# Reading a Nanobody Interface, One Edit at a Time

The target is a VOC family protein from Actinomycetes; the sequence shown may be one domain of it.

Target sequence: MLCRDEGEIDAYWANLSHVPDSEQCGWCKDRFGISWQIIPENMADLTRRPEQIGVMMGQKKIVIEELENA

The binder is a nanobody, numbered sequentially along the chain shown.

Starting design: QVQLVESGGGVVQTGDSLMLSCTVSGHTFSNAYEGWFRQTPRKQREFVAAINVGDGTTIYGNSVKGRFTVSRDNAKNMVYLRMNSLKPEDTAVYFCAVVAFIYDPYYGFYIPPYWGQGTQVTVSS

Nothing here was tested in the laboratory: the structures and the effects on binding all come from computer models.

## Design 1: Y33K

Is binding lost when Tyr33, in the binder's CDR1, becomes lysine (Y33K)?

Prediction: Yes, binding declines, and by a large margin; the starting design remains the best design so far. Tyr33 rests against the target's Ile53 and Met57, while the model cannot settle where Lys33 goes. A likely reason is that a charged chain is a poor replacement for an aromatic ring beside two nonpolar residues.

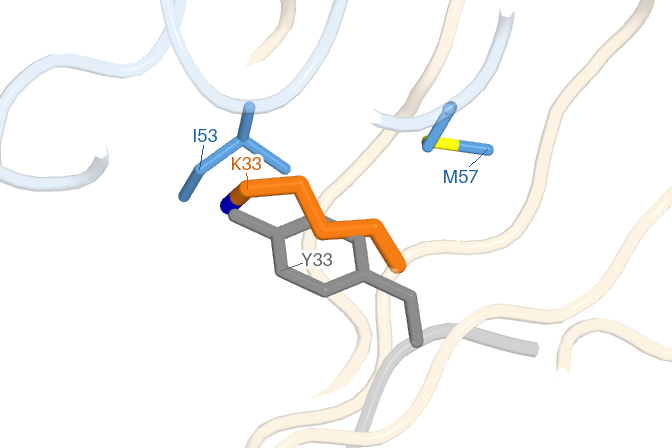
Close-up of Y33K, with the old side chain in gray, the new one in orange and the target's Ile53 and Met57 in blue. In every panel, a dashed line is a polar contact in that particular model; a bond that most other predictions lack is treated as absent in the text.

## Design 2: F101Y

Assess whether F101Y, in the binder's CDR3, is likely to gain or lose affinity for the target.

Prediction: Likely neither; affinity probably holds, and the edit is not kept. Phe101 lies against the target's Ile53 and Met56. Tyr101 keeps Ile53, adds contact with Thr47, and hydrogen-bonds to that residue's side chain and backbone, but its contact with Met56 is no longer listed. The new polar contacts may simply offset what is lost.

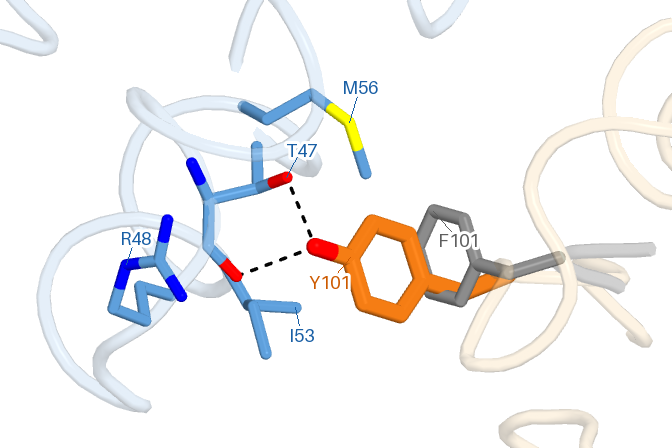
Close-up of F101Y, with the target's Thr47, Arg48, Ile53 and Met56.

## Design 3: Y110W

Could you check whether Y110W, also in CDR3, gives the target a stronger partner than the best design so far?

Prediction: No, an equivalent one, so Tyr110 stays. Tyr110 only grazes the target's Trp27 and Gln37. Trp110 nestles against Gln37 and Thr47 instead. The larger ring finds more to touch, yet the contacts don't show why this brings no expected benefit.

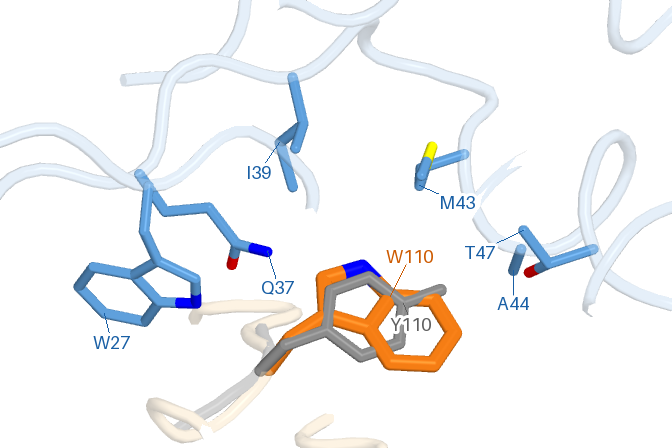
Close-up of Y110W, with the target's Trp27, Gln37, Ile39, Met43, Ala44 and Thr47.

## Design 4: V99T

Up, down, or flat: how does V99T, near the start of CDR3, affect binding?

Prediction: Down, so Val99 is retained. Val99 sits against the target's Met57; Thr99 has no reliable placement in the model. The two side chains are close in size, so threonine's added polarity beside a nonpolar methionine is the likelier problem.

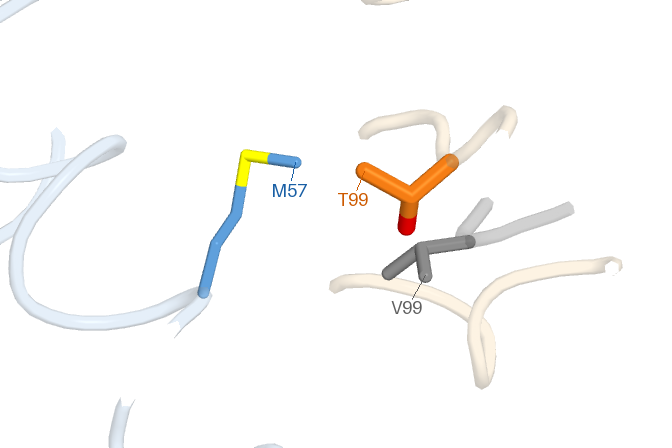
Close-up of V99T, with the target's Met57.

## Design 5: V99Y

Would V99Y, a much larger side chain at the same position, be a step backward for this binder?

Prediction: Yes, binding worsens, and Val99 stays again. Its contact with the target's Met57 gives way to a tyrosine the model cannot place with confidence. Here bulk may be the difficulty, though tyrosine also brings a polar hydroxyl.

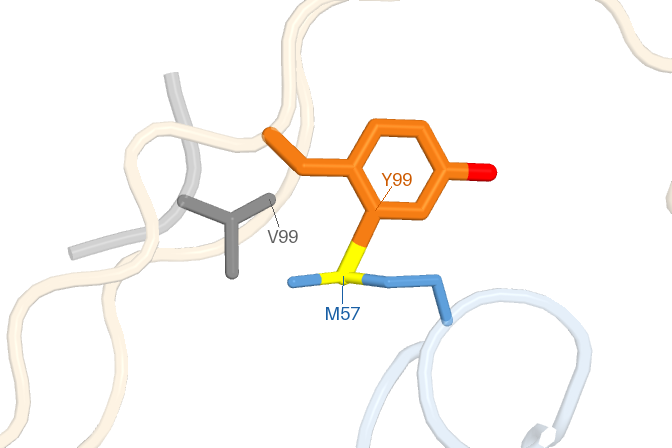
Close-up of V99Y, with the target's Met57.

## Design 6: I59N

After I59N, in the binder's CDR2, does the binder hold the target more or less avidly?

Prediction: Less avidly, it seems, and Ile59 is kept. Ile59 presses on the target's Ile53, a meeting of two nonpolar side chains. Asn59 has no dependable position in the model. Its polar amide probably suits this greasy neighbor poorly.

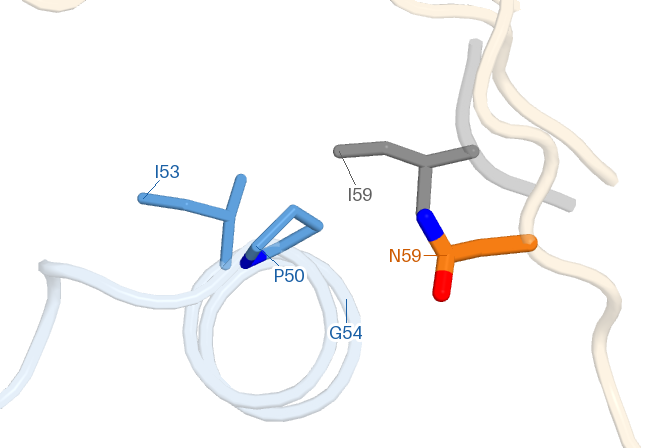
Close-up of I59N, with the target's Pro50, Ile53 and Gly54.

## Design 7: Y33F

Back in CDR1, is binding lost with Y33F, which removes only the tyrosine's hydroxyl?

Prediction: No, it's preserved; with no gain to bank, Tyr33 stays. Phe33 touches the same two target residues as Tyr33 did, Ile53 and Met57. The hydroxyl therefore seems to matter little here, and the ring looks like the useful part.

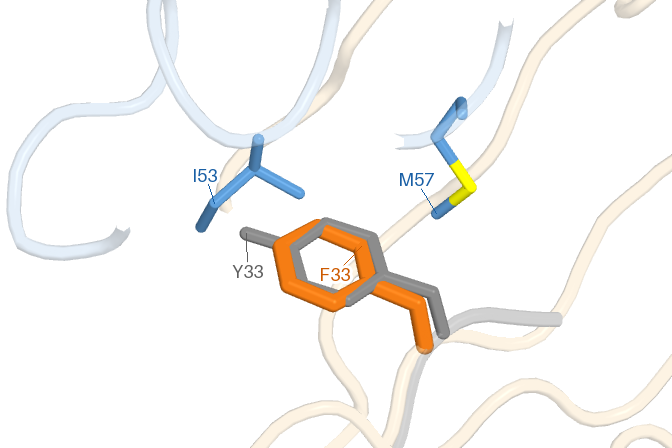
Close-up of Y33F, with the target's Ile53 and Met57.

## Design 8: Y33L

Assess whether Y33L, which is nonpolar but not aromatic, is likely to gain or lose affinity.

Prediction: Likely to lose affinity, so the edit is dropped. Tyr33's contacts with the target's Ile53 and Met57 are replaced by a leucine with no trustworthy placement. Being nonpolar is apparently not enough; the flat, broad ring probably covers this spot better.

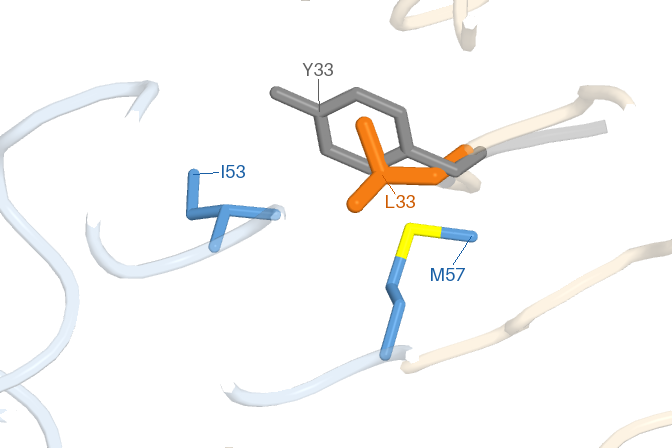
Close-up of Y33L, with the target's Ile53 and Met57.

## Design 9: Y110T

Does Y110T, which puts a small polar side chain in CDR3, give the target a stronger partner than the best design so far?

Prediction: Yes, a stronger partner, and Thr110 is carried forward. Where Tyr110 only skims the target's Trp27 and Gln37, Thr110 hydrogen-bonds to both, and its backbone also bonds to Gln37. The modelled pose shifts too, and the binder's Pro113 gains contact with the target's Gln24. The new hydrogen bonds may help, but the shift makes their share hard to isolate.

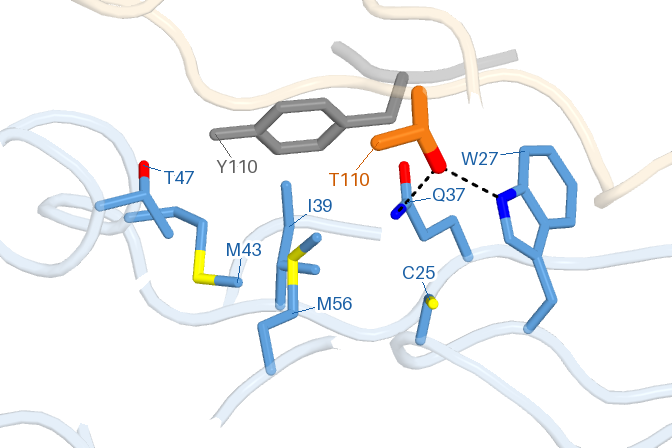
Close-up of Y110T, with the target's Cys25, Trp27, Gln37, Ile39, Met43, Thr47 and Met56.

## Design 10: P112G

Up, down, or flat: what does P112G, late in CDR3, do to binding?

Prediction: Down, so Pro112 stays. Pro112 lies against the target's Trp27, which Gly112 hardly reaches. The pose moves: Arg45 loses hydrogen bonds to the target's Gln24 and the backbone of Glu23, and Ile111 loses its backbone bond to Trp27. New contacts by Phe101, Tyr103 and Phe109 evidently don't compensate. Glycine has no side chain to cover the tryptophan, which may be part of the cause.

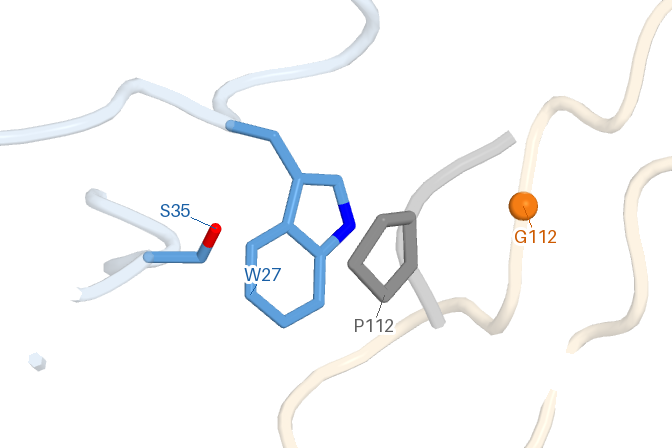
Close-up of P112G, with the target's Trp27 and Ser35.

## Design 11: T110D

Would T110D, which brings a negative charge to the newly kept threonine's position, be a step backward?

Prediction: Yes, binding worsens, and Thr110 remains. Its hydrogen bonds to the target's Trp27 and Gln37 vanish, and Asp110 holds no lasting contact with the target. The pose shifts, and Ile111's backbone bond to Trp27 goes as well. The added charge is probably unwelcome here.

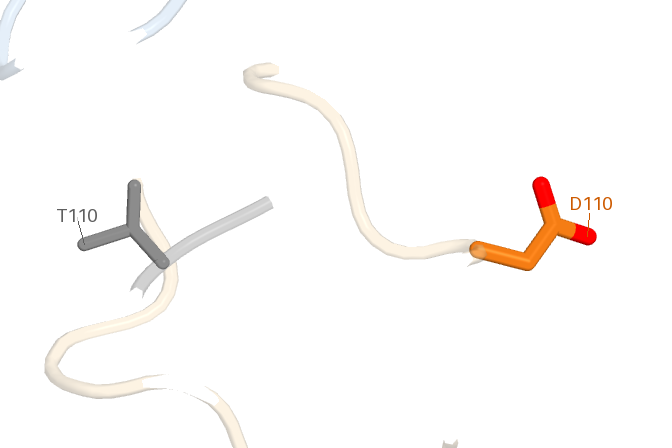
Close-up of T110D, with the old binder laid onto the new pose; no target residue is close enough to be drawn.

## Design 12: I111Y

After I111Y, in CDR3, does the binder grip the target more or less avidly?

Prediction: Apparently neither; binding looks unchanged, and Ile111 stays. Ile111's backbone hydrogen bond to the target's Trp27 is lost, leaving Tyr111 with only slight contact there. Thr110's side-chain bonds to Trp27 and Gln37 disappear, as does Ile59's contact with Pro50. The listed contacts don't explain why so many losses cost so little.

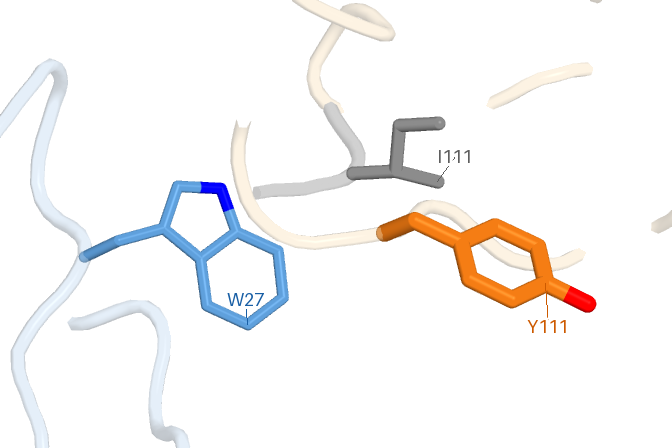
Close-up of I111Y, with the target's Trp27.

## Design 13: F109W

Is binding lost with F109W, one aromatic side chain for another in CDR3?

Prediction: Yes, binding declines, so Phe109 is kept. Phe109 touches the target's Leu2 and Ile39; Trp109 keeps Ile39, gives up Leu2, and reaches Gln37 and Met43. Thr110 also loses its hydrogen bond to Trp27. The larger ring may disturb its surroundings more than its new contacts repay.

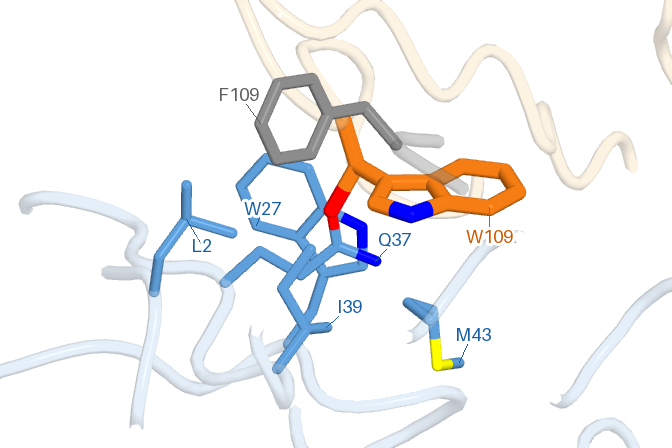
Close-up of F109W, with the target's Leu2, Trp27, Gln37, Ile39 and Met43.

## Design 14: Y33V

Assess whether Y33V, a small nonpolar side chain in CDR1, is likely to gain or lose affinity.

Prediction: Likely to lose affinity, and heavily; Tyr33 stays. Its contacts with the target's Ile53 and Met57 are replaced by a valine the model cannot position reliably. Valine is both smaller than tyrosine and without a ring, so it probably leaves this surface poorly covered.

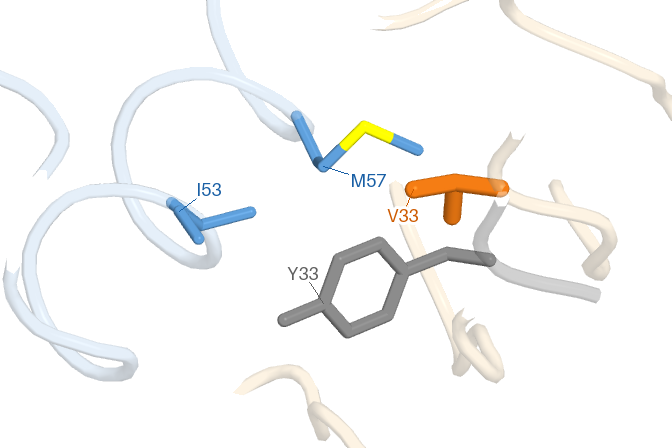
Close-up of Y33V, with the target's Ile53 and Met57.

## Design 15: I59L

Is I59L, a same-sized nonpolar swap in CDR2, a stronger partner for the target than the best design so far?

Prediction: Yes, a stronger one, and Leu59 joins Thr110 in the best design so far. In this background Ile59 touches the target's Pro50, Ile53 and Met57. Leu59 keeps all three and adds Gly54. Leucine's different branching may let it follow this nonpolar surface a little better.

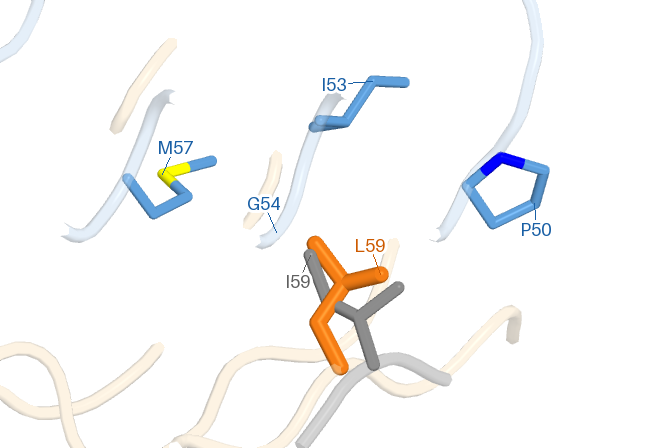
Close-up of I59L, with the target's Pro50, Ile53, Gly54 and Met57.

## Design 16: P112Y

Up, down, or flat: how does P112Y, in CDR3, affect binding?

Prediction: Down, and far down, so Pro112 stays. Tyr112 still lies against the target's Trp27, as proline did. Elsewhere, Arg45 trades its side-chain hydrogen bonds to Gln24 and the backbone of Glu23 for a backbone bond to Lys60. Thr110 loses its bond to Trp27, while Ile111 gains a backbone bond to Gln37 and contact with Met43. The tyrosine's bulk may be hard to accommodate, but the contacts alone don't account for so large a drop.

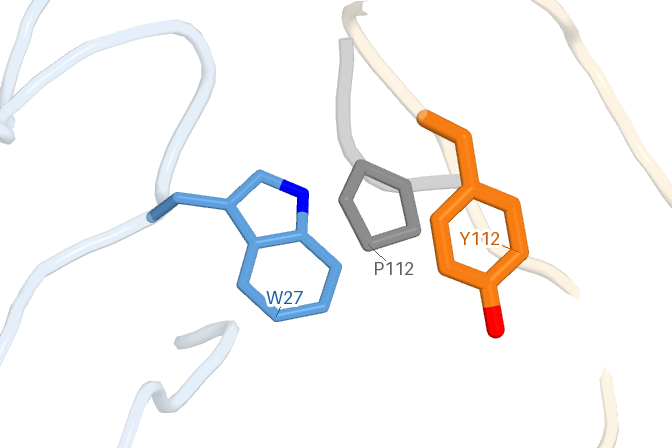
Close-up of P112Y, with the old binder laid onto the new pose and the target's Trp27.

## Design 17: L59D

Would L59D, a charged side chain at the recently changed CDR2 position, be a step backward?

Prediction: Yes, binding worsens greatly, and Leu59 is kept. Leu59's contacts with the target's Pro50, Ile53, Gly54 and Met57 give way to an aspartate with no confident placement. A negative charge is probably a poor match for these largely nonpolar neighbors.

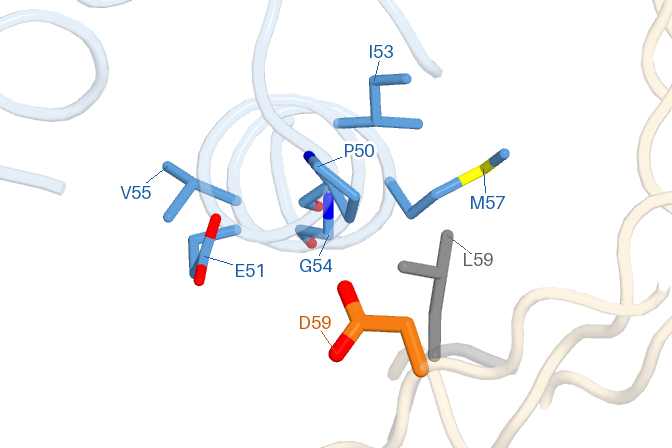
Close-up of L59D, with the variant laid onto the earlier design's pose and the target's Pro50, Glu51, Ile53, Gly54, Val55 and Met57.

## Design 18: P113L

After P113L, at the end of CDR3, does the binder hold the target more or less avidly?

Prediction: More avidly, it seems, and Leu113 is carried forward. Pro113 touches the target's Trp27; Leu113 keeps that contact and extends to Gln24 and Cys25. Ile111 gains a backbone hydrogen bond to Gln37 and contact with Met43, while Phe37 and Leu59 lose contact with Met57. Leucine's longer, flexible side chain may explain its wider reach.

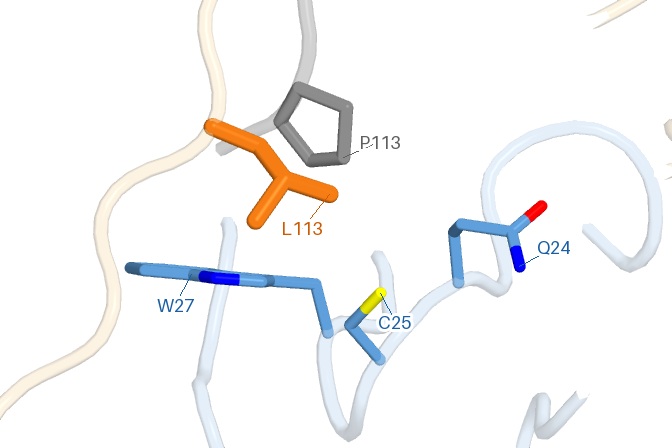
Close-up of P113L, with the target's Gln24, Cys25 and Trp27.

## The final design and what this target wants

The overall best design carries Y110T + I59L + P113L, and it is predicted to bind far better than the starting design.

Final design: QVQLVESGGGVVQTGDSLMLSCTVSGHTFSNAYEGWFRQTPRKQREFVAAINVGDGTTLYGNSVKGRFTVSRDNAKNMVYLRMNSLKPEDTAVYFCAVVAFIYDPYYGFTIPLYWGQGTQVTVSS

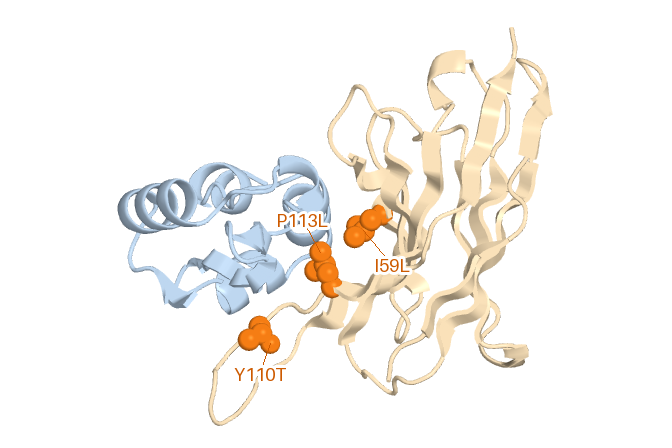
The whole final complex, with the target in pale blue, the binder in pale orange and the side chains that differ from the start as orange spheres.

The predictions favor a binder that covers the target's nonpolar patch around Pro50, Ile53 and Met57. At position 33 they favor an aromatic ring: tyrosine and phenylalanine rank alike, while leucine, valine and lysine all fall behind. Position 59 wants a nonpolar side chain, with leucine ahead of isoleucine, and both asparagine and aspartate are best avoided. Position 99 favors valine over the more polar threonine and the bulkier tyrosine.

Around the target's Trp27 and Gln37, the CDR3 positions differ in their needs. Position 110 favors threonine over tyrosine, tryptophan offers no gain over tyrosine, and aspartate is worse than threonine. Yet Thr110 has no listed target contact in the final model, so why it helps remains uncertain. Proline is preferred at 112 over glycine or tyrosine, and leucine over proline at 113. Phenylalanine beats tryptophan at 109, whereas 101 and 111 each tolerate the one tyrosine tried.

In short, the predictions favor nonpolar side chains of fitting shape against the nonpolar patch, and caution against putting charge at positions 33, 59 or 110.